Biochemist: The target is small ribosomal subunit protein bS20 from the FCB group: MAYPLSTKKRIRQAEKSNRRNRHYKSLVRTEIKKFMATESRESGQEKLKKIYSLVDKVAQKGILHKNRAADIKSRLSRHLNTLN

The starting minibinder is: DEEEEEEEIRIKIKKLFKLARAILDKIEKLLKKEDADLEKIQKLLKQADDILDVIDDILFRSYSNFDELDKKFKKSDKRQEKLVDEFLKKIDKQ

Here is the predicted structure of the unmutated complex.
Amino acid sequence: MAYPLSTKKRIRQAEKSNRRNRHYKSLVRTEIKKFMATESRESGQEKLKKIYSLVDKVAQKGILHKNRAADIKSRLSRHLNTLN
Amino acid sequence: DEEEEEEEIRIKIKKLFKLARAILDKIEKLLKKEDADLEKIQKLLKQADDILDVIDDILFRSYSNFDELDKKFKKSDKRQEKLVDEFLKKIDKQ
């Protein structure tokens, strides 16, 4: 019972892609969580710039759908506006 | 109203974790067998991956309220990664 070499390669490539996708999604969630814990509008604005860049990068990689990326940005901007 | 939505999300995610856990447990048992059915293990890994993707998406939409579930997701994701590595090792021994 032997797996063809081409099948092994495909499994490894799929696993590598899956780990990359989950890594970026985890980064986005972590940065969002840090931003949501921020109480200062000044610090929040700085964090939001980095999250916008990260979310755009992740969407450009095809990991997040454009609509999901836009929704994230909209939600975070609304939160920033609640900070004094 | 928000408490009702949060509870519905928690129930849905807990069901998905239970299903994913059962699949991961089965993969682990099959990997211990010397004559493991590698095709079956590959299919189960895909199913677990799909379930974890659904959990990931739900948590992503509800991020601020579910720190405990997010930690549980990361543990489950790491477990799935470990089982894939074990599966690939078993393939390499053929």

Every structure and binding effect here is a computer prediction rather than a measurement.

The first step makes L88V and I91N in the binder's third helix. What happens?

Structural biologist: Predicted affinity falls. Leu88 lay against the target's Ile11 and Arg12, and Ile91 against its Tyr3 and Lys8. The new complex is too uncertain to assign contacts, so neither substitution can be singled out. We keep the starting design as the baseline.

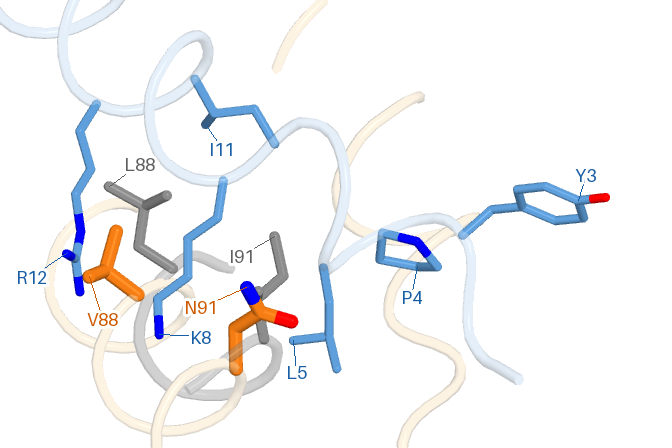
L88V and I91N near target Tyr3, Lys8, Ile11 and Arg12, with old side chains gray, new ones orange and target residues blue. Only one of the repeated predictions is pictured each time, with dashes for its possible hydrogen bonds; a bond that most other predictions lack is treated as absent in the text.

Biochemist: How about F60L in the second helix, with I91L?

Structural biologist: The pair is predicted to boost binding and becomes the baseline. Leu60 retains Phe60's contacts with target Val28, Arg29 and Ile72, but gives up Ile32, Leu64 and Arg68. Leu91 meets Tyr3 and Lys8 as isoleucine did. These contacts don't explain the gain or show which substitution provides it.

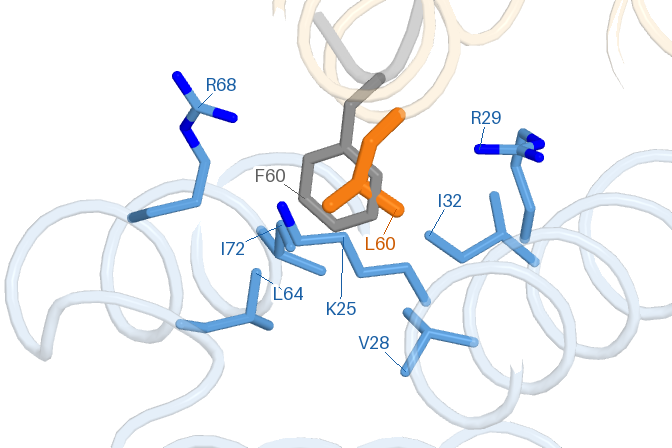
F60L beside target Val28, Arg29, Ile32 and Ile72.

Biochemist: What does Q80N do in the third helix?

Structural biologist: Predicted affinity is essentially unchanged, so the baseline stays. Gln80 only grazed the target's Arg19 and Arg22, and the shorter asparagine makes no lasting contact. There was probably little to lose.

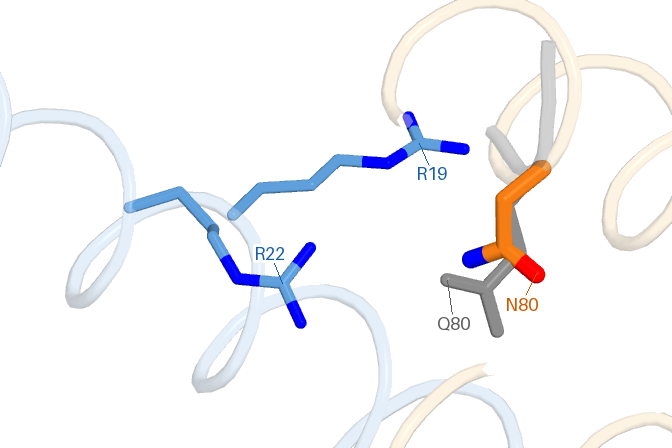
Q80N near target Arg19 and Arg22.

Biochemist: And F73I with L91E, in that same helix?

Structural biologist: Predicted affinity falls sharply, and we keep neither. Phe73 rested against target Arg22, whereas Ile73 only brushes Arg29. Glu91 loses leucine's hold on the target's Tyr3 and Lys8 and just skims Ile11. Either loss could matter.

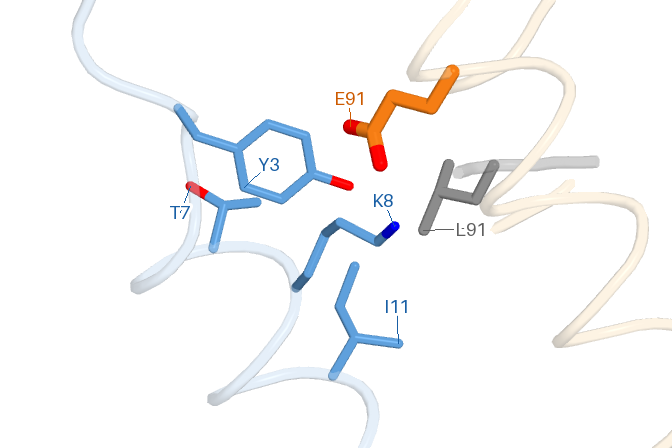
L91E near target Tyr3, Lys8 and Ile11.

Biochemist: What about R61N, at the end of the second helix?

Structural biologist: Predicted affinity rises, making this the baseline. The binder's Arg61 sat close to the target's Arg68 and Arg75, all positively charged. Neutral asparagine stays against Arg68 and hydrogen-bonds to it, so relief of repulsion is the likely reason. Nearby, binder Leu59 and Ser62 gain backbone hydrogen bonds with target Arg29.

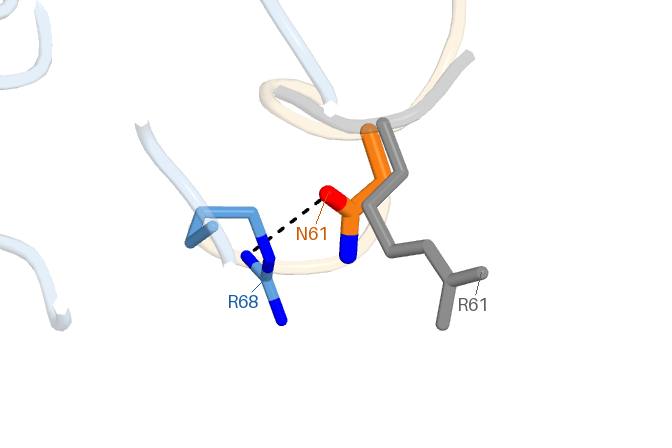
R61N beside target Arg68.

Biochemist: How does L60I compare?

Structural biologist: Its predicted affinity is lower, so leucine stays. Isoleucine keeps target Val28 and Arg29 and adds Lys25 and Leu64, but the binder loses Ser62's bond to Arg29, Tyr63's contact with Leu76 and Asp70's salt bridge to Lys33. Branching close to the backbone may shift the neighboring loop.

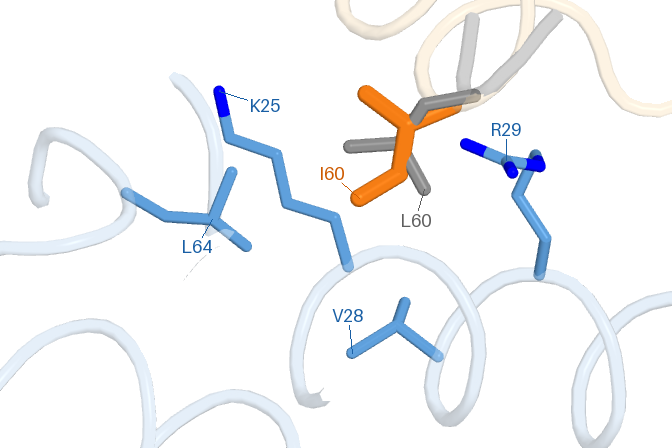
L60I among target Lys25, Val28, Arg29 and Leu64.

Biochemist: Next is E81N in the third helix.

Structural biologist: Predicted affinity holds about level, and we retain Glu81. Asparagine still lies against target Arg19, with a backbone hydrogen bond in place of the salt bridge. Binder Asp85 takes over from Asp77 in pairing with that arginine, which may compensate.

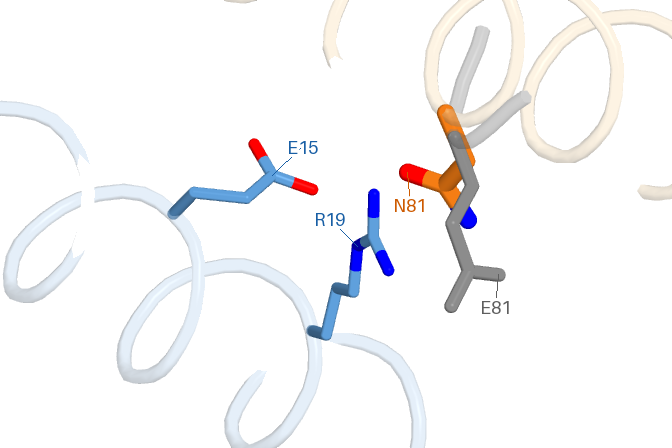
E81N near target Glu15 and Arg19.

Biochemist: And D92T, near the binder's C-terminus?

Structural biologist: That is predicted to diminish binding, so we drop it. Asp92 formed a salt bridge with target Arg12, while threonine hydrogen-bonds to Lys8 instead. The neutral bond seems a poor trade for the charge pair.

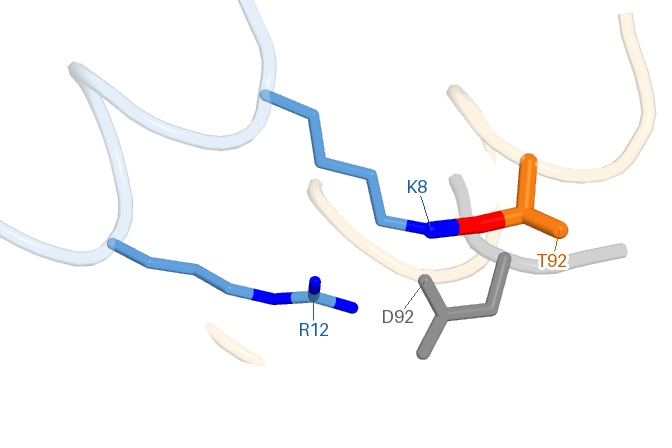
D92T near target Lys8 and Arg12.

Biochemist: What follows from L52E and D56P in the second helix?

Structural biologist: Predicted affinity is much lower, and the baseline stands. Position 52 hardly reaches target Arg22 with either side chain. Pro56 still touches Lys25 but lacks aspartate's salt bridge to Arg22. Proline also tends to disrupt helices, making it the likelier cause, though this step doesn't isolate it.

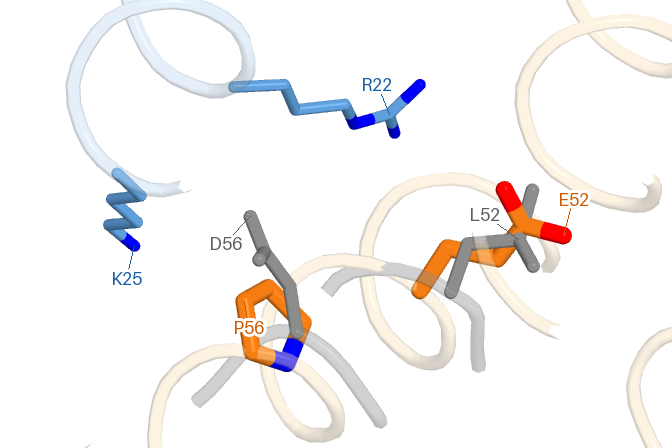
L52E and D56P near target Arg22 and Lys25.

Biochemist: What about L91V?

Structural biologist: Predicted affinity falls, so we keep Leu91. Valine contacts the same target residues, Tyr3 and Lys8, so the local contacts offer no clear explanation. Farther away, the binder loses Asp56's salt bridge to Arg22 and the bonds from Leu59 and Ser62 to Arg29, suggesting a shift in how it sits.

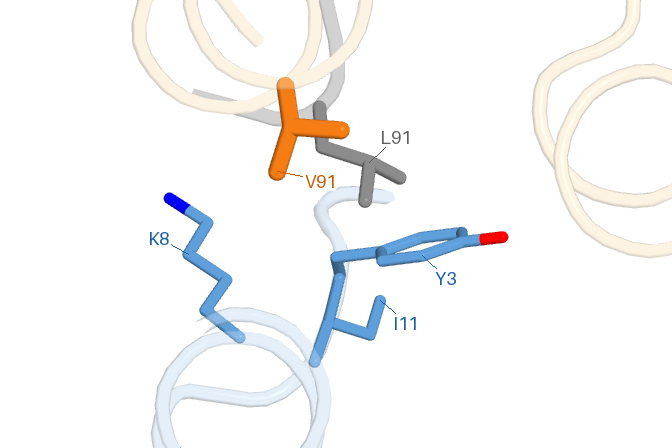
L91V beside target Tyr3, Lys8 and Ile11.

Biochemist: Then D57Y, in the second helix?

Structural biologist: It is predicted to diminish binding greatly, and we discard it. Asp57 paired with the target's Lys25, whereas tyrosine leans against Arg68. The binder's Leu59 and Ser62 again lose their bonds to Arg29. Lost charge and added bulk probably both contribute.

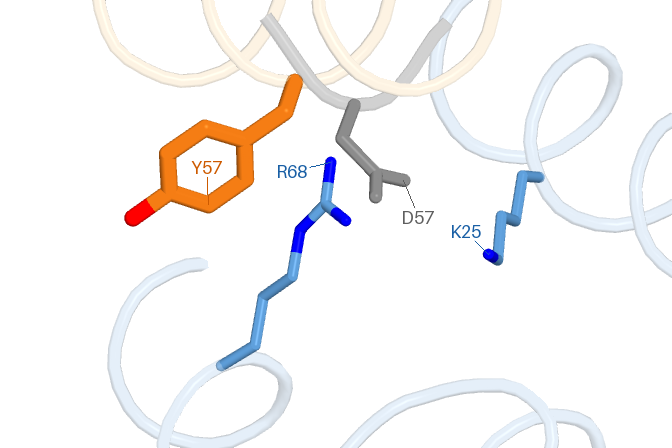
D57Y near target Lys25 and Arg68.

Biochemist: How does D49N fare, earlier in that helix?

Structural biologist: Predicted affinity is higher, and it joins the baseline. Asp49 hydrogen-bonded to target Asn18 and formed a salt bridge with Arg22. Asparagine hydrogen-bonds to both without the charge. Binder Asp53, Asp56 and Asp77 already pair with Arg22, so a neutral amide may ease the crowding of negative charges.

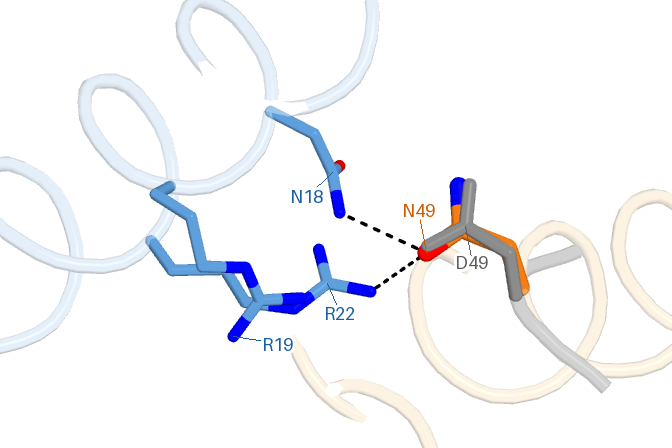
D49N beside target Asn18, Arg19 and Arg22.

Biochemist: And L59Q, near the end of that helix?

Structural biologist: Predicted affinity falls, so Leu59 remains. Its backbone hydrogen bond with target Arg29 disappears, as do those of binder Ser62 and Ser64, and glutamine makes only glancing contact. Leucine may help position this turn of the chain.

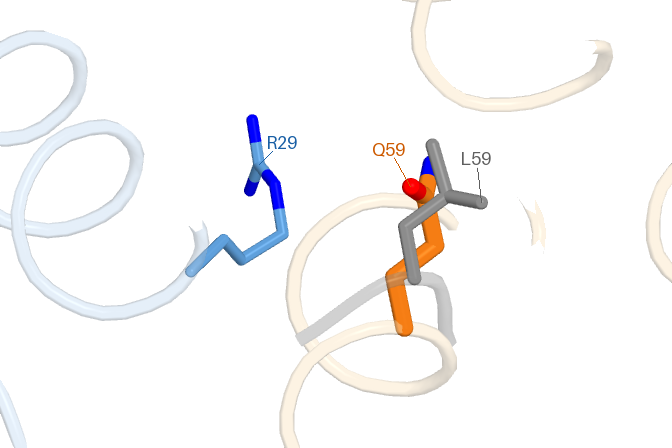
L59Q near target Arg29.

Biochemist: What if F73L accompanies E81N?

Structural biologist: Together they are predicted to diminish binding, and neither is kept. Leu73 loses the ring's contact with target Arg22 and scarcely meets Arg29, while Asn81 again trades its Arg19 salt bridge for a backbone hydrogen bond. E81N alone made little difference on an earlier baseline, which points to F73L. A flat aromatic ring may suit arginine better.

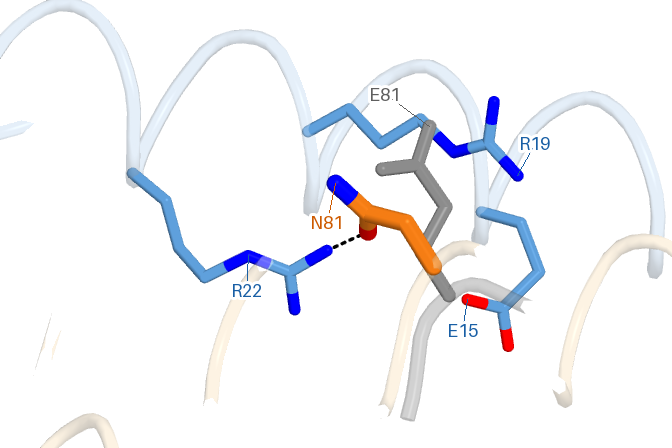
E81N near target Glu15, Arg19 and Arg22.

Biochemist: How about D53W in the second helix, with S62E in the following loop?

Structural biologist: Predicted affinity falls steeply, leaving the baseline in place. Tryptophan spreads over target Asn21, Arg22 and Lys25 but sacrifices Asp53's salt bridge to Arg22. Glu62 has no stable contact, where serine had a backbone bond with Arg29. Their separate effects are unknown.

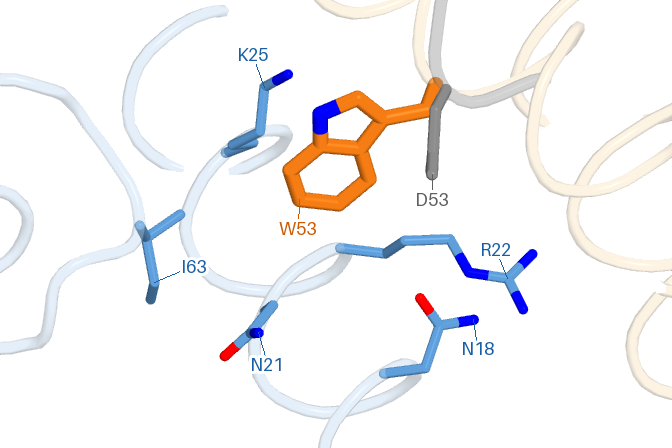
D53W near target Asn21, Arg22 and Lys25.

Biochemist: And D56E with L91E?

Structural biologist: Predicted affinity is about the same, so the baseline stays. Glu56 keeps the salt bridge to target Arg22 and adds one to Lys25, though binder Asp57 loses its own. This time Glu91 preserves the contacts with Tyr3 and Lys8. Glutamate can therefore be accommodated there in some settings, although the two substitutions could be offsetting each other.

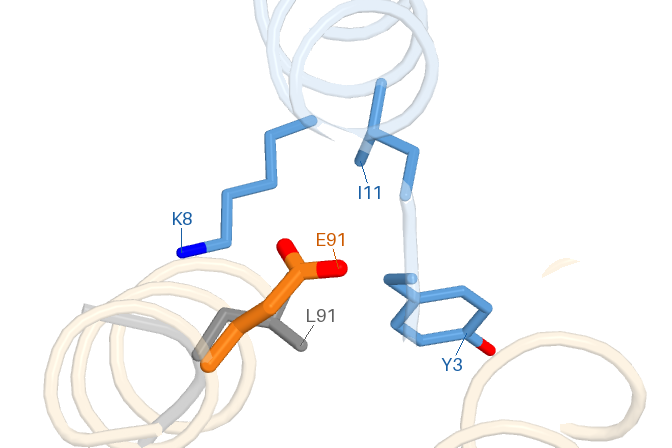
L91E beside target Tyr3, Lys8 and Ile11.

Biochemist: Which design comes out best overall?

Structural biologist: The one carrying D49N, F60L, R61N and I91L. Its predicted affinity is far higher than the starting design's, and its interface is modelled with confidence: DEEEEEEEIRIKIKKLFKLARAILDKIEKLLKKEDADLEKIQKLLKQANDILDVIDDILLNSYSNFDELDKKFKKSDKRQEKLVDEFLKKLDKQ

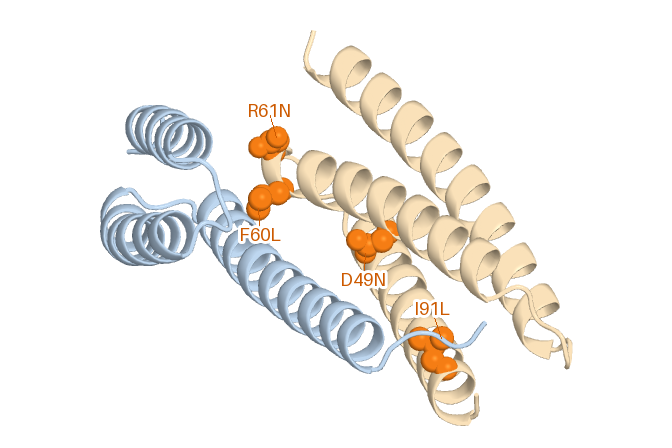
The whole final complex, with the target pale blue, the binder pale orange and side chains that differ from the start as orange spheres.

Biochemist: So what does this target want from a binder?

Structural biologist: The predictions favor well-placed acids along its positively charged surface: binder Asp53 and Asp56 at Arg22, Asp57 at Lys25, and Asp92 at Arg12. Asp67, Asp70 and Asp77 also form salt bridges but were never varied. Neutral asparagine is preferred at binder position 49, beside the already well-paired Arg22, and at 61, facing Arg68.

They also favor hydrophobic contacts from binder Leu60 at Val28 and Arg29, from Leu91 at Tyr3 and Lys8, and probably from Phe73 at Arg22. Leu59 appears to support the backbone bonds with Arg29, while positions 80 and 81 tolerate asparagine.

The predictions argue against arginine at binder position 61, isoleucine at 60, valine at 91 and tyrosine at 57. Less certainly, because they came paired with other substitutions, avoid proline at 56 and tryptophan at 53.